# Side-chain changes at a minibinder interface with VapC9

A tryptophan is the only aromatic residue in the target's binding site, a surface that also presents leucines, isoleucines, charged side chains and exposed loop backbone. The target is an archaeal VapC9 PIN-like domain-containing protein, and the binder is a helical minibinder of 93 residues. All structures and outcomes here are computed, and none has been confirmed by experiment.

Target sequence: MAKVLVDTCGWIAIIEAGLNIDHSMADIVGDFEPVLLQKVLKELERIQSNSTTPLLLELLVSRSEIIDGPEEANHPDDQLVIVASTEKWPVLTVDRLLKQRLIEMNCAYIEVMGGQNLRLVTL

Starting binder sequence: SRRQRRRFRRAMRRKSRDAIAFARRIGLSRRGIRELRRLLRAGIRNVLARVNEATTEEEAMELFDAWIEQFLVFWYGRRRGEELFREFIRLQQ

In the starting complex, binder helix 2 runs along target Glu58, Leu59 and Arg63 and reaches the loop around target Thr52. Helix 3 extends from that loop to target Trp11 and Asn20, and helix 4 meets target Glu16 and Gly18. Each round makes one change to the baseline, the best design so far, and is judged against it.

## Helix 3 and the surface beneath it

Round 1 changes binder Phe74 to Leu. The phenylalanine, on helix 3, rests against target Trp11, Ile21, Leu56, Leu59 and Arg63, and its backbone hydrogen-bonds to Asn20. The change is predicted to be strongly deleterious. Leucine keeps only the Leu56 contact, and binder Phe71 loses touch with target Leu59. The smaller side chain probably cannot span the hydrophobic patch that the ring covers.

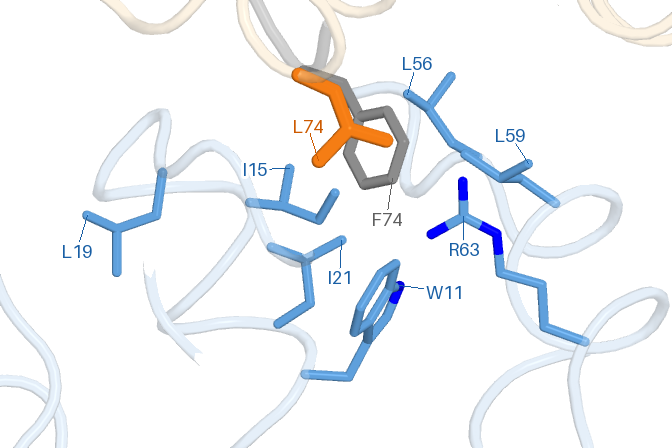
Binder Phe74 to Leu, with the old side chain gray, the new one orange and target residues, including Trp11, Ile21, Leu56 and Leu59, blue. In every panel, a dashed line is a polar contact in that particular model; the text follows the consensus of the predictions, so the two can differ.

In round 2, binder Ala66, which lies on helix 3 against target Pro54, changes to Trp. Predicted affinity is far lower. The variant cannot be placed reliably on the target, so its contacts are unknown. A plausible reason is that the helix passes too close to the proline to admit an indole ring.

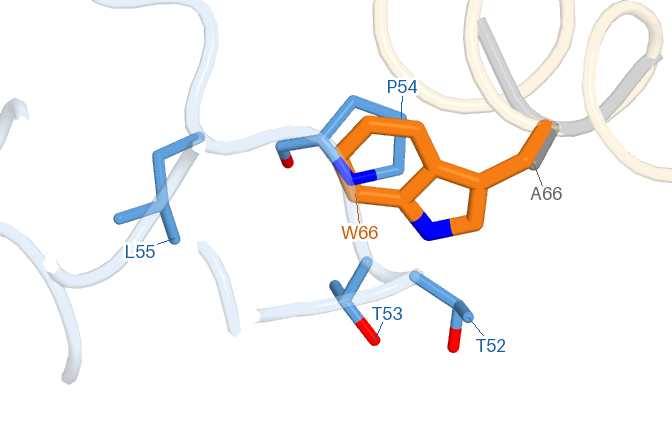
Binder Ala66 to Trp, laid onto the earlier design's pose, with target Thr52, Thr53, Pro54 and Leu55.

Round 3 changes binder Val73 to Ile, where helix 3 touches target Gly18. This is predicted to be beneficial, and Ile73 enters the baseline. Gly18 remains the only partner. Because glycine leaves the loop backbone exposed, the extra carbon may cover that surface more fully.

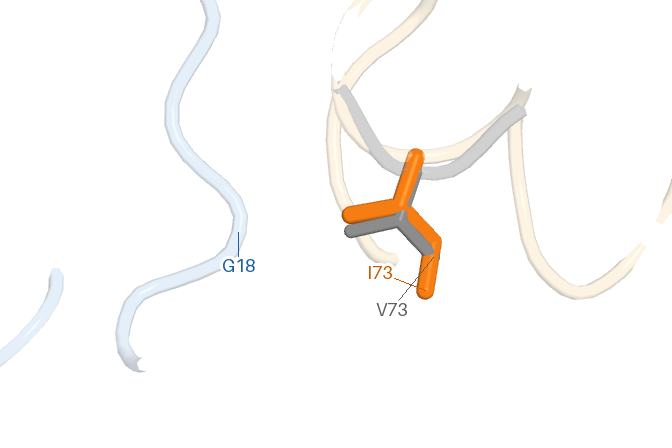
Binder Val73 to Ile, beside target Gly18.

## Around target Arg63 and Glu58

Round 4 changes binder Glu35 to Leu on helix 2. The glutamate leans on target Leu59 and forms a salt bridge with target Arg63. The variant has much lower predicted affinity. Leucine still meets Leu59 but cannot pair with the arginine, and contacts from binder Leu39 to target Leu59 and from binder Phe74 to target Arg63 disappear. Losing the charge pair is the likely cost, even though binder Arg31 no longer sits near the like charge of Arg63.

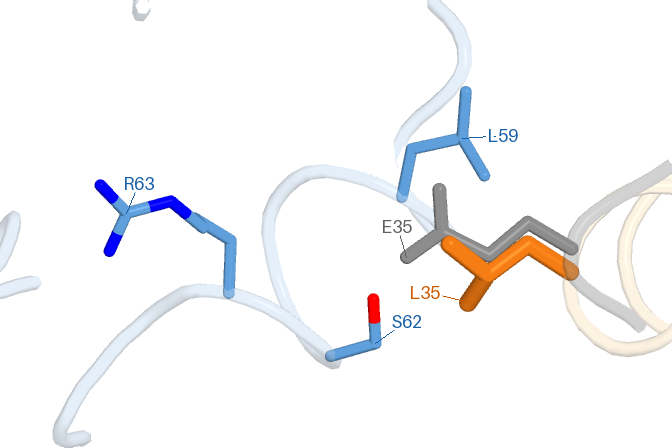
Binder Glu35 to Leu, with target Leu59, Ser62 and Arg63.

Binder Trp75 on helix 3, whose backbone hydrogen-bonds to target Asn20, changes to His in round 5. The predicted effect is neutral, so the baseline keeps Trp75. Histidine only grazes target Asn20 and Arg63, and binder Gln70 loses its contact with target Pro54. The indole itself seems to add little to the interface.

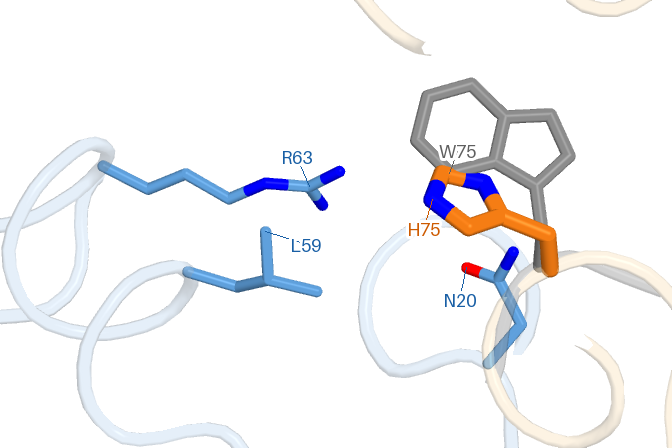
Binder Trp75 to His, with target Asn20, Leu59 and Arg63.

Round 6 changes binder Glu35 to Val, again replacing the residue that touches target Leu59 and pairs with Arg63. A strongly deleterious effect is predicted. No dependable arrangement of the complex emerges, so contacts cannot be compared. Valine, like leucine, lacks the negative charge, which suggests a shared cause, and its low helix propensity may add to the cost.

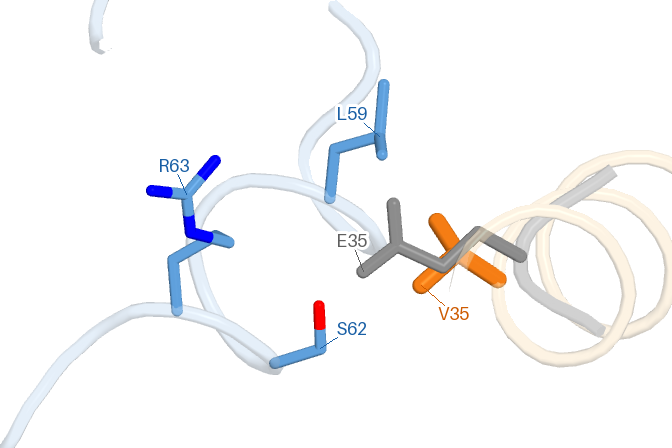
Binder Glu35 to Val, with target Leu59, Ser62 and Arg63.

In round 7, the change is binder Ala42 to Arg, at a point where helix 2 lies against target Glu58. Predicted affinity falls sharply. The arginine keeps that contact and adds a salt bridge to Glu58, while binder Leu39 parts from target Leu59. The longer side chain may disturb the seating of the helix by more than a charge pair can repay.

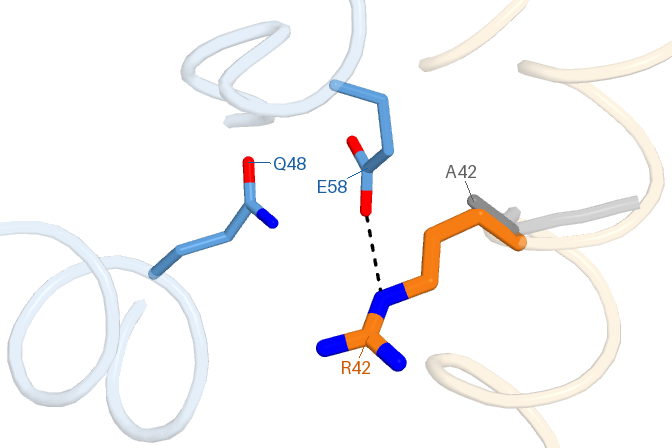
Binder Ala42 to Arg, with target Gln48 and Glu58.

## The target Leu56 surface and its flanks

Round 8 changes binder Gln70 to Trp. In the baseline, this helix 3 glutamine contacts target Pro54 and Leu56. The change is predicted to be highly deleterious. Tryptophan retains both partners and reaches target Ile15, as does binder Phe74. However, binder Glu35 trades its salt bridge with target Arg63 for a hydrogen bond to Ser62, and binder Arg78 no longer lies against target Gly18. The bulky ring appears to gain local contact by shifting the rest of the interface.

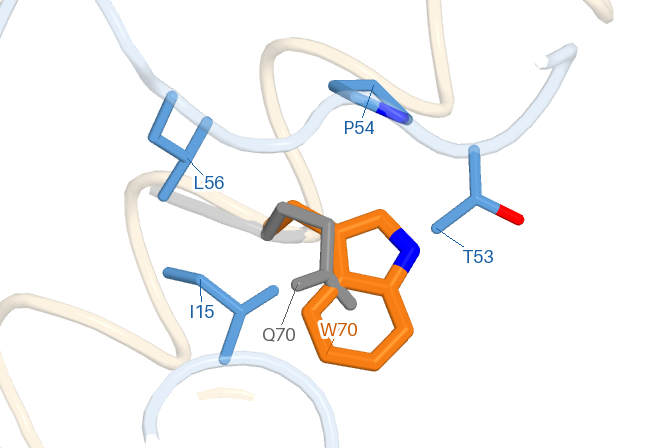
Binder Gln70 to Trp, with target Ile15, Thr53, Pro54 and Leu56.

Binder Leu39, which sits on helix 2 over target Leu56 and Leu59, changes to Tyr in round 9. Predicted affinity is lower. Tyrosine keeps Leu56 but meets target Glu58 in place of Leu59, which suggests that a long ring with a polar tip fits poorly against the leucine pair.

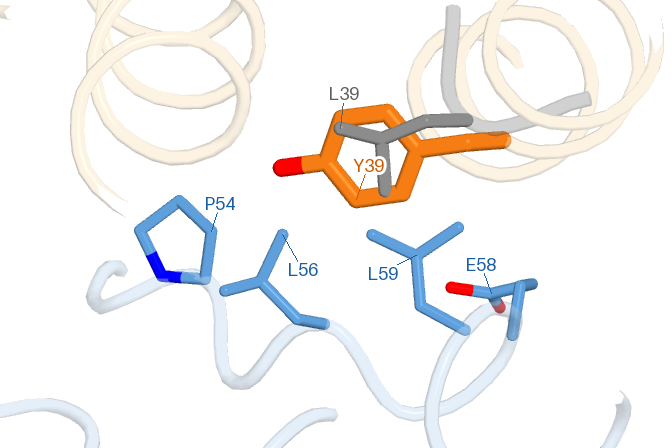
Binder Leu39 to Tyr, with target Pro54, Leu56, Glu58 and Leu59.

Round 10 changes binder Arg78 to Pro on helix 4. The arginine hydrogen-bonds to the backbone of target Glu16 and rests on Gly18, with which it also shares a main-chain hydrogen bond. The result is a much lower predicted affinity. Proline merely brushes target Ala17 and Gly18. Binder Glu35 again switches from target Arg63 to Ser62, while binder Leu39 and Phe74 lose target Leu59 and Ile21, respectively. Proline has no hydrogen-bond donor in either backbone or side chain, so it probably releases this edge of the interface.

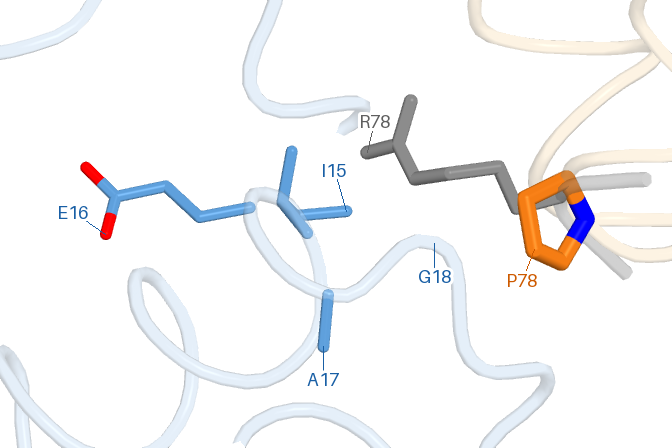
Binder Arg78 to Pro, with target Ile15, Glu16, Ala17 and Gly18.

Round 11 changes binder Ala42 to Leu, opposite target Glu58. This is predicted to be strongly deleterious. Leucine still touches Glu58, but packing is lost between binder Phe71 and target Leu59 and between binder Arg78 and target Gly18. Since a charged and a nonpolar replacement fare alike, size is the likely problem.

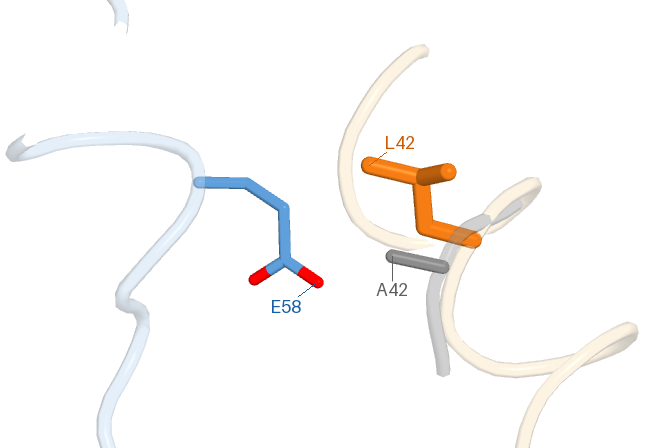
Binder Ala42 to Leu, beside target Glu58.

## The target loops at Thr52 and Asn20

In round 12, binder Arg50 on helix 2 changes to His. The arginine hydrogen-bonds to the backbone of target Gln48, Ser49 and Ser51 and lies along Ser51. Predicted affinity is higher, and His50 is carried forward. Histidine keeps the Ser49 bond and settles against target Thr52. Binder Asn46 gains a hydrogen bond to the backbone of target Ser51, and binder Glu35 gains one to target Ser62, although binder Leu39 leaves target Leu59. The compact ring may let the loop fit more closely against the helix.

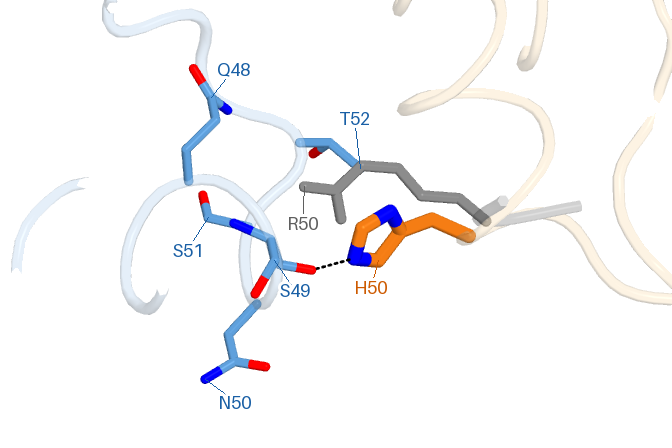
Binder Arg50 to His, with target Gln48, Ser49, Asn50, Ser51 and Thr52.

Round 13 changes binder Tyr76 to Phe, at a helix 3 position with no consistent target contact. The change is predicted to be neutral and is not retained. Phenylalanine makes only glancing contact with target Asn20, so the hydroxyl group probably matters little to the interface.

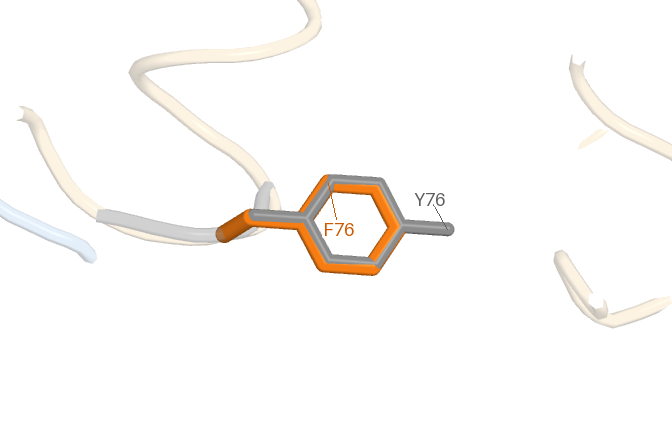
Binder Tyr76 to Phe, with no target residue near enough to be drawn.

## Helix 2 and the facing target helix

Binder Arg38, which in the baseline only skims target Glu58 and Ser62, changes to Ile in round 14. The predicted effect is beneficial, and Ile38 joins the baseline. Isoleucine rests against Glu58, while the hydrogen bonds from binder Glu35 to target Ser62 and from the binder Phe74 backbone to target Asn20 are lost. A compact nonpolar group may suit the carbon stem of the glutamate better than a flexible, loosely engaged arginine.

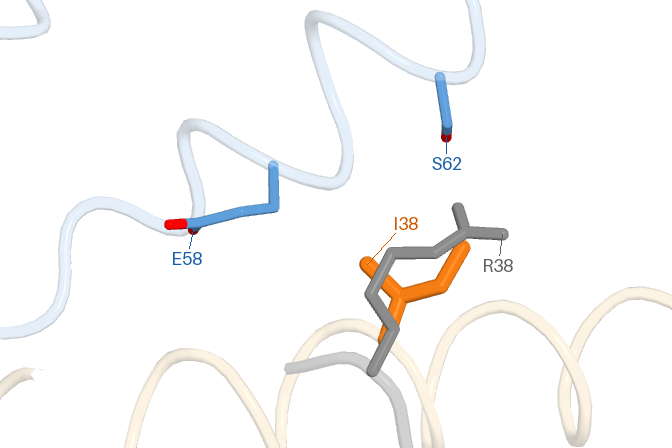
Binder Arg38 to Ile, with target Glu58 and Ser62.

Round 15 changes binder Glu35 to Asp, shortening the side chain that contacts target Leu59 and pairs with Arg63. Predicted affinity is essentially unchanged, and Glu35 stays. Aspartate preserves both interactions, although the main-chain bond between binder Arg78 and target Gly18 is lost. Together with the leucine and valine variants, this suggests that charge matters more here than length.

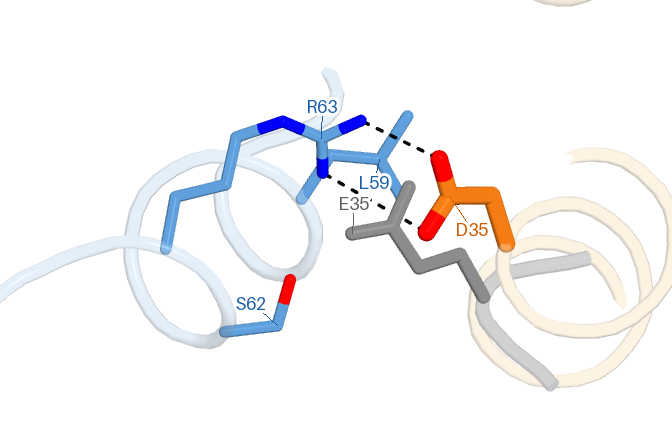
Binder Glu35 to Asp, with target Leu59, Ser62 and Arg63.

In round 16, the change is binder Arg45 to Tyr, at a helix 2 position in marginal contact with target Glu58. A neutral effect is predicted, and the baseline keeps the arginine. Tyrosine finds no stable partner on the target, so little appears to be gained or lost.

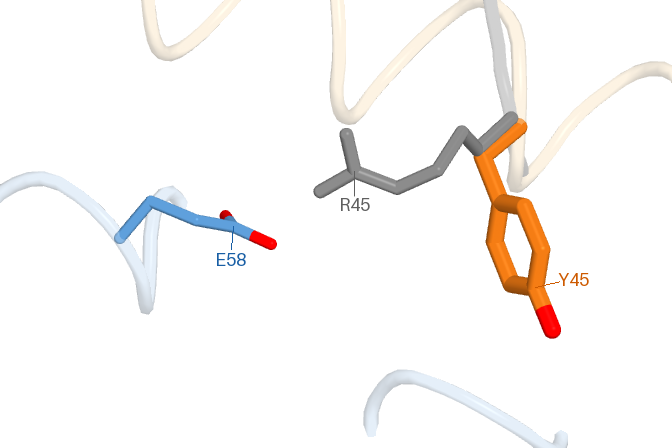
Binder Arg45 to Tyr, with target Glu58.

Round 17 changes binder Leu39 to Val. In the current baseline, the leucine touches only target Leu56. Predicted affinity is higher, and the variant becomes the baseline. Valine contacts both target Leu56 and Leu59. Given the tyrosine result, a short branched side chain probably fits this leucine pair better than a larger one.

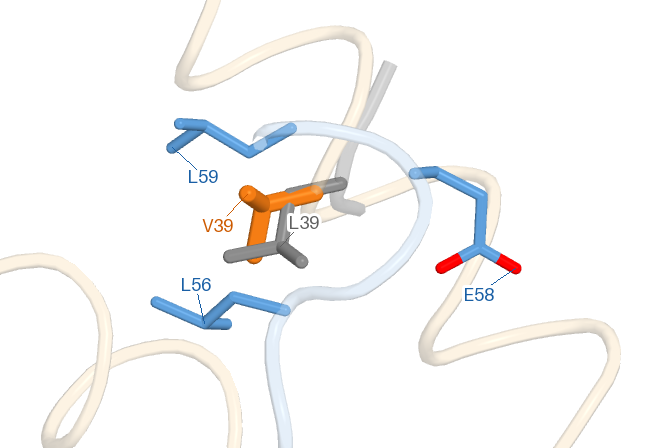
Binder Leu39 to Val, with target Leu56, Glu58 and Leu59.

## The whole interface

The best design comes from round 17 and combines Arg38 to Ile, Leu39 to Val, Arg50 to His and Val73 to Ile. Its predicted affinity is far higher than that of the starting design, and its interface is modelled with confidence.

Final binder sequence: SRRQRRRFRRAMRRKSRDAIAFARRIGLSRRGIRELRIVLRAGIRNVLAHVNEATTEEEAMELFDAWIEQFLIFWYGRRRGEELFREFIRLQQ

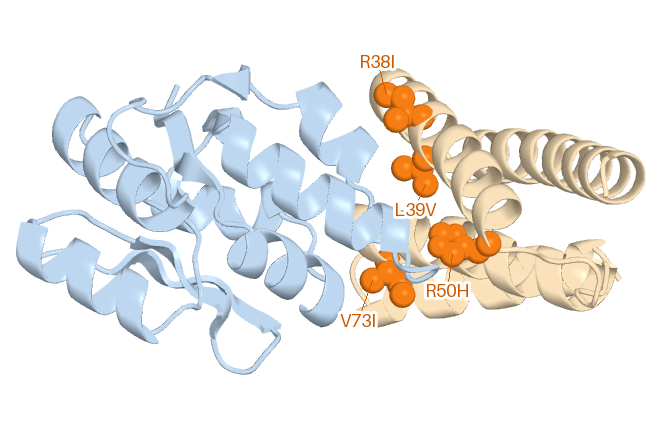
The whole final complex, with the target pale blue, the binder pale orange and the side chains that differ from the start as orange spheres.

The predictions favor a binder anchored by a phenylalanine ring at position 74 against the target's Trp11 patch and by an acidic residue, Glu or Asp, at position 35 opposite target Arg63. At the edges, they favor residues that hydrogen-bond to the target backbone, namely binder His50 and Arg78. Elsewhere the preference is for close nonpolar fit, with isoleucine at binder positions 38 and 73, valine at 39 and alanine at 42 and 66. Binder positions 45, 75 and 76 each tolerate the one alternative tried.

The predictions disfavor added bulk at binder positions 39, 42, 66 and 70, a nonpolar residue at 35, leucine at 74 and proline at 78. On this target, they favor side chains that fit the available space over larger ones that add a local contact while disturbing others.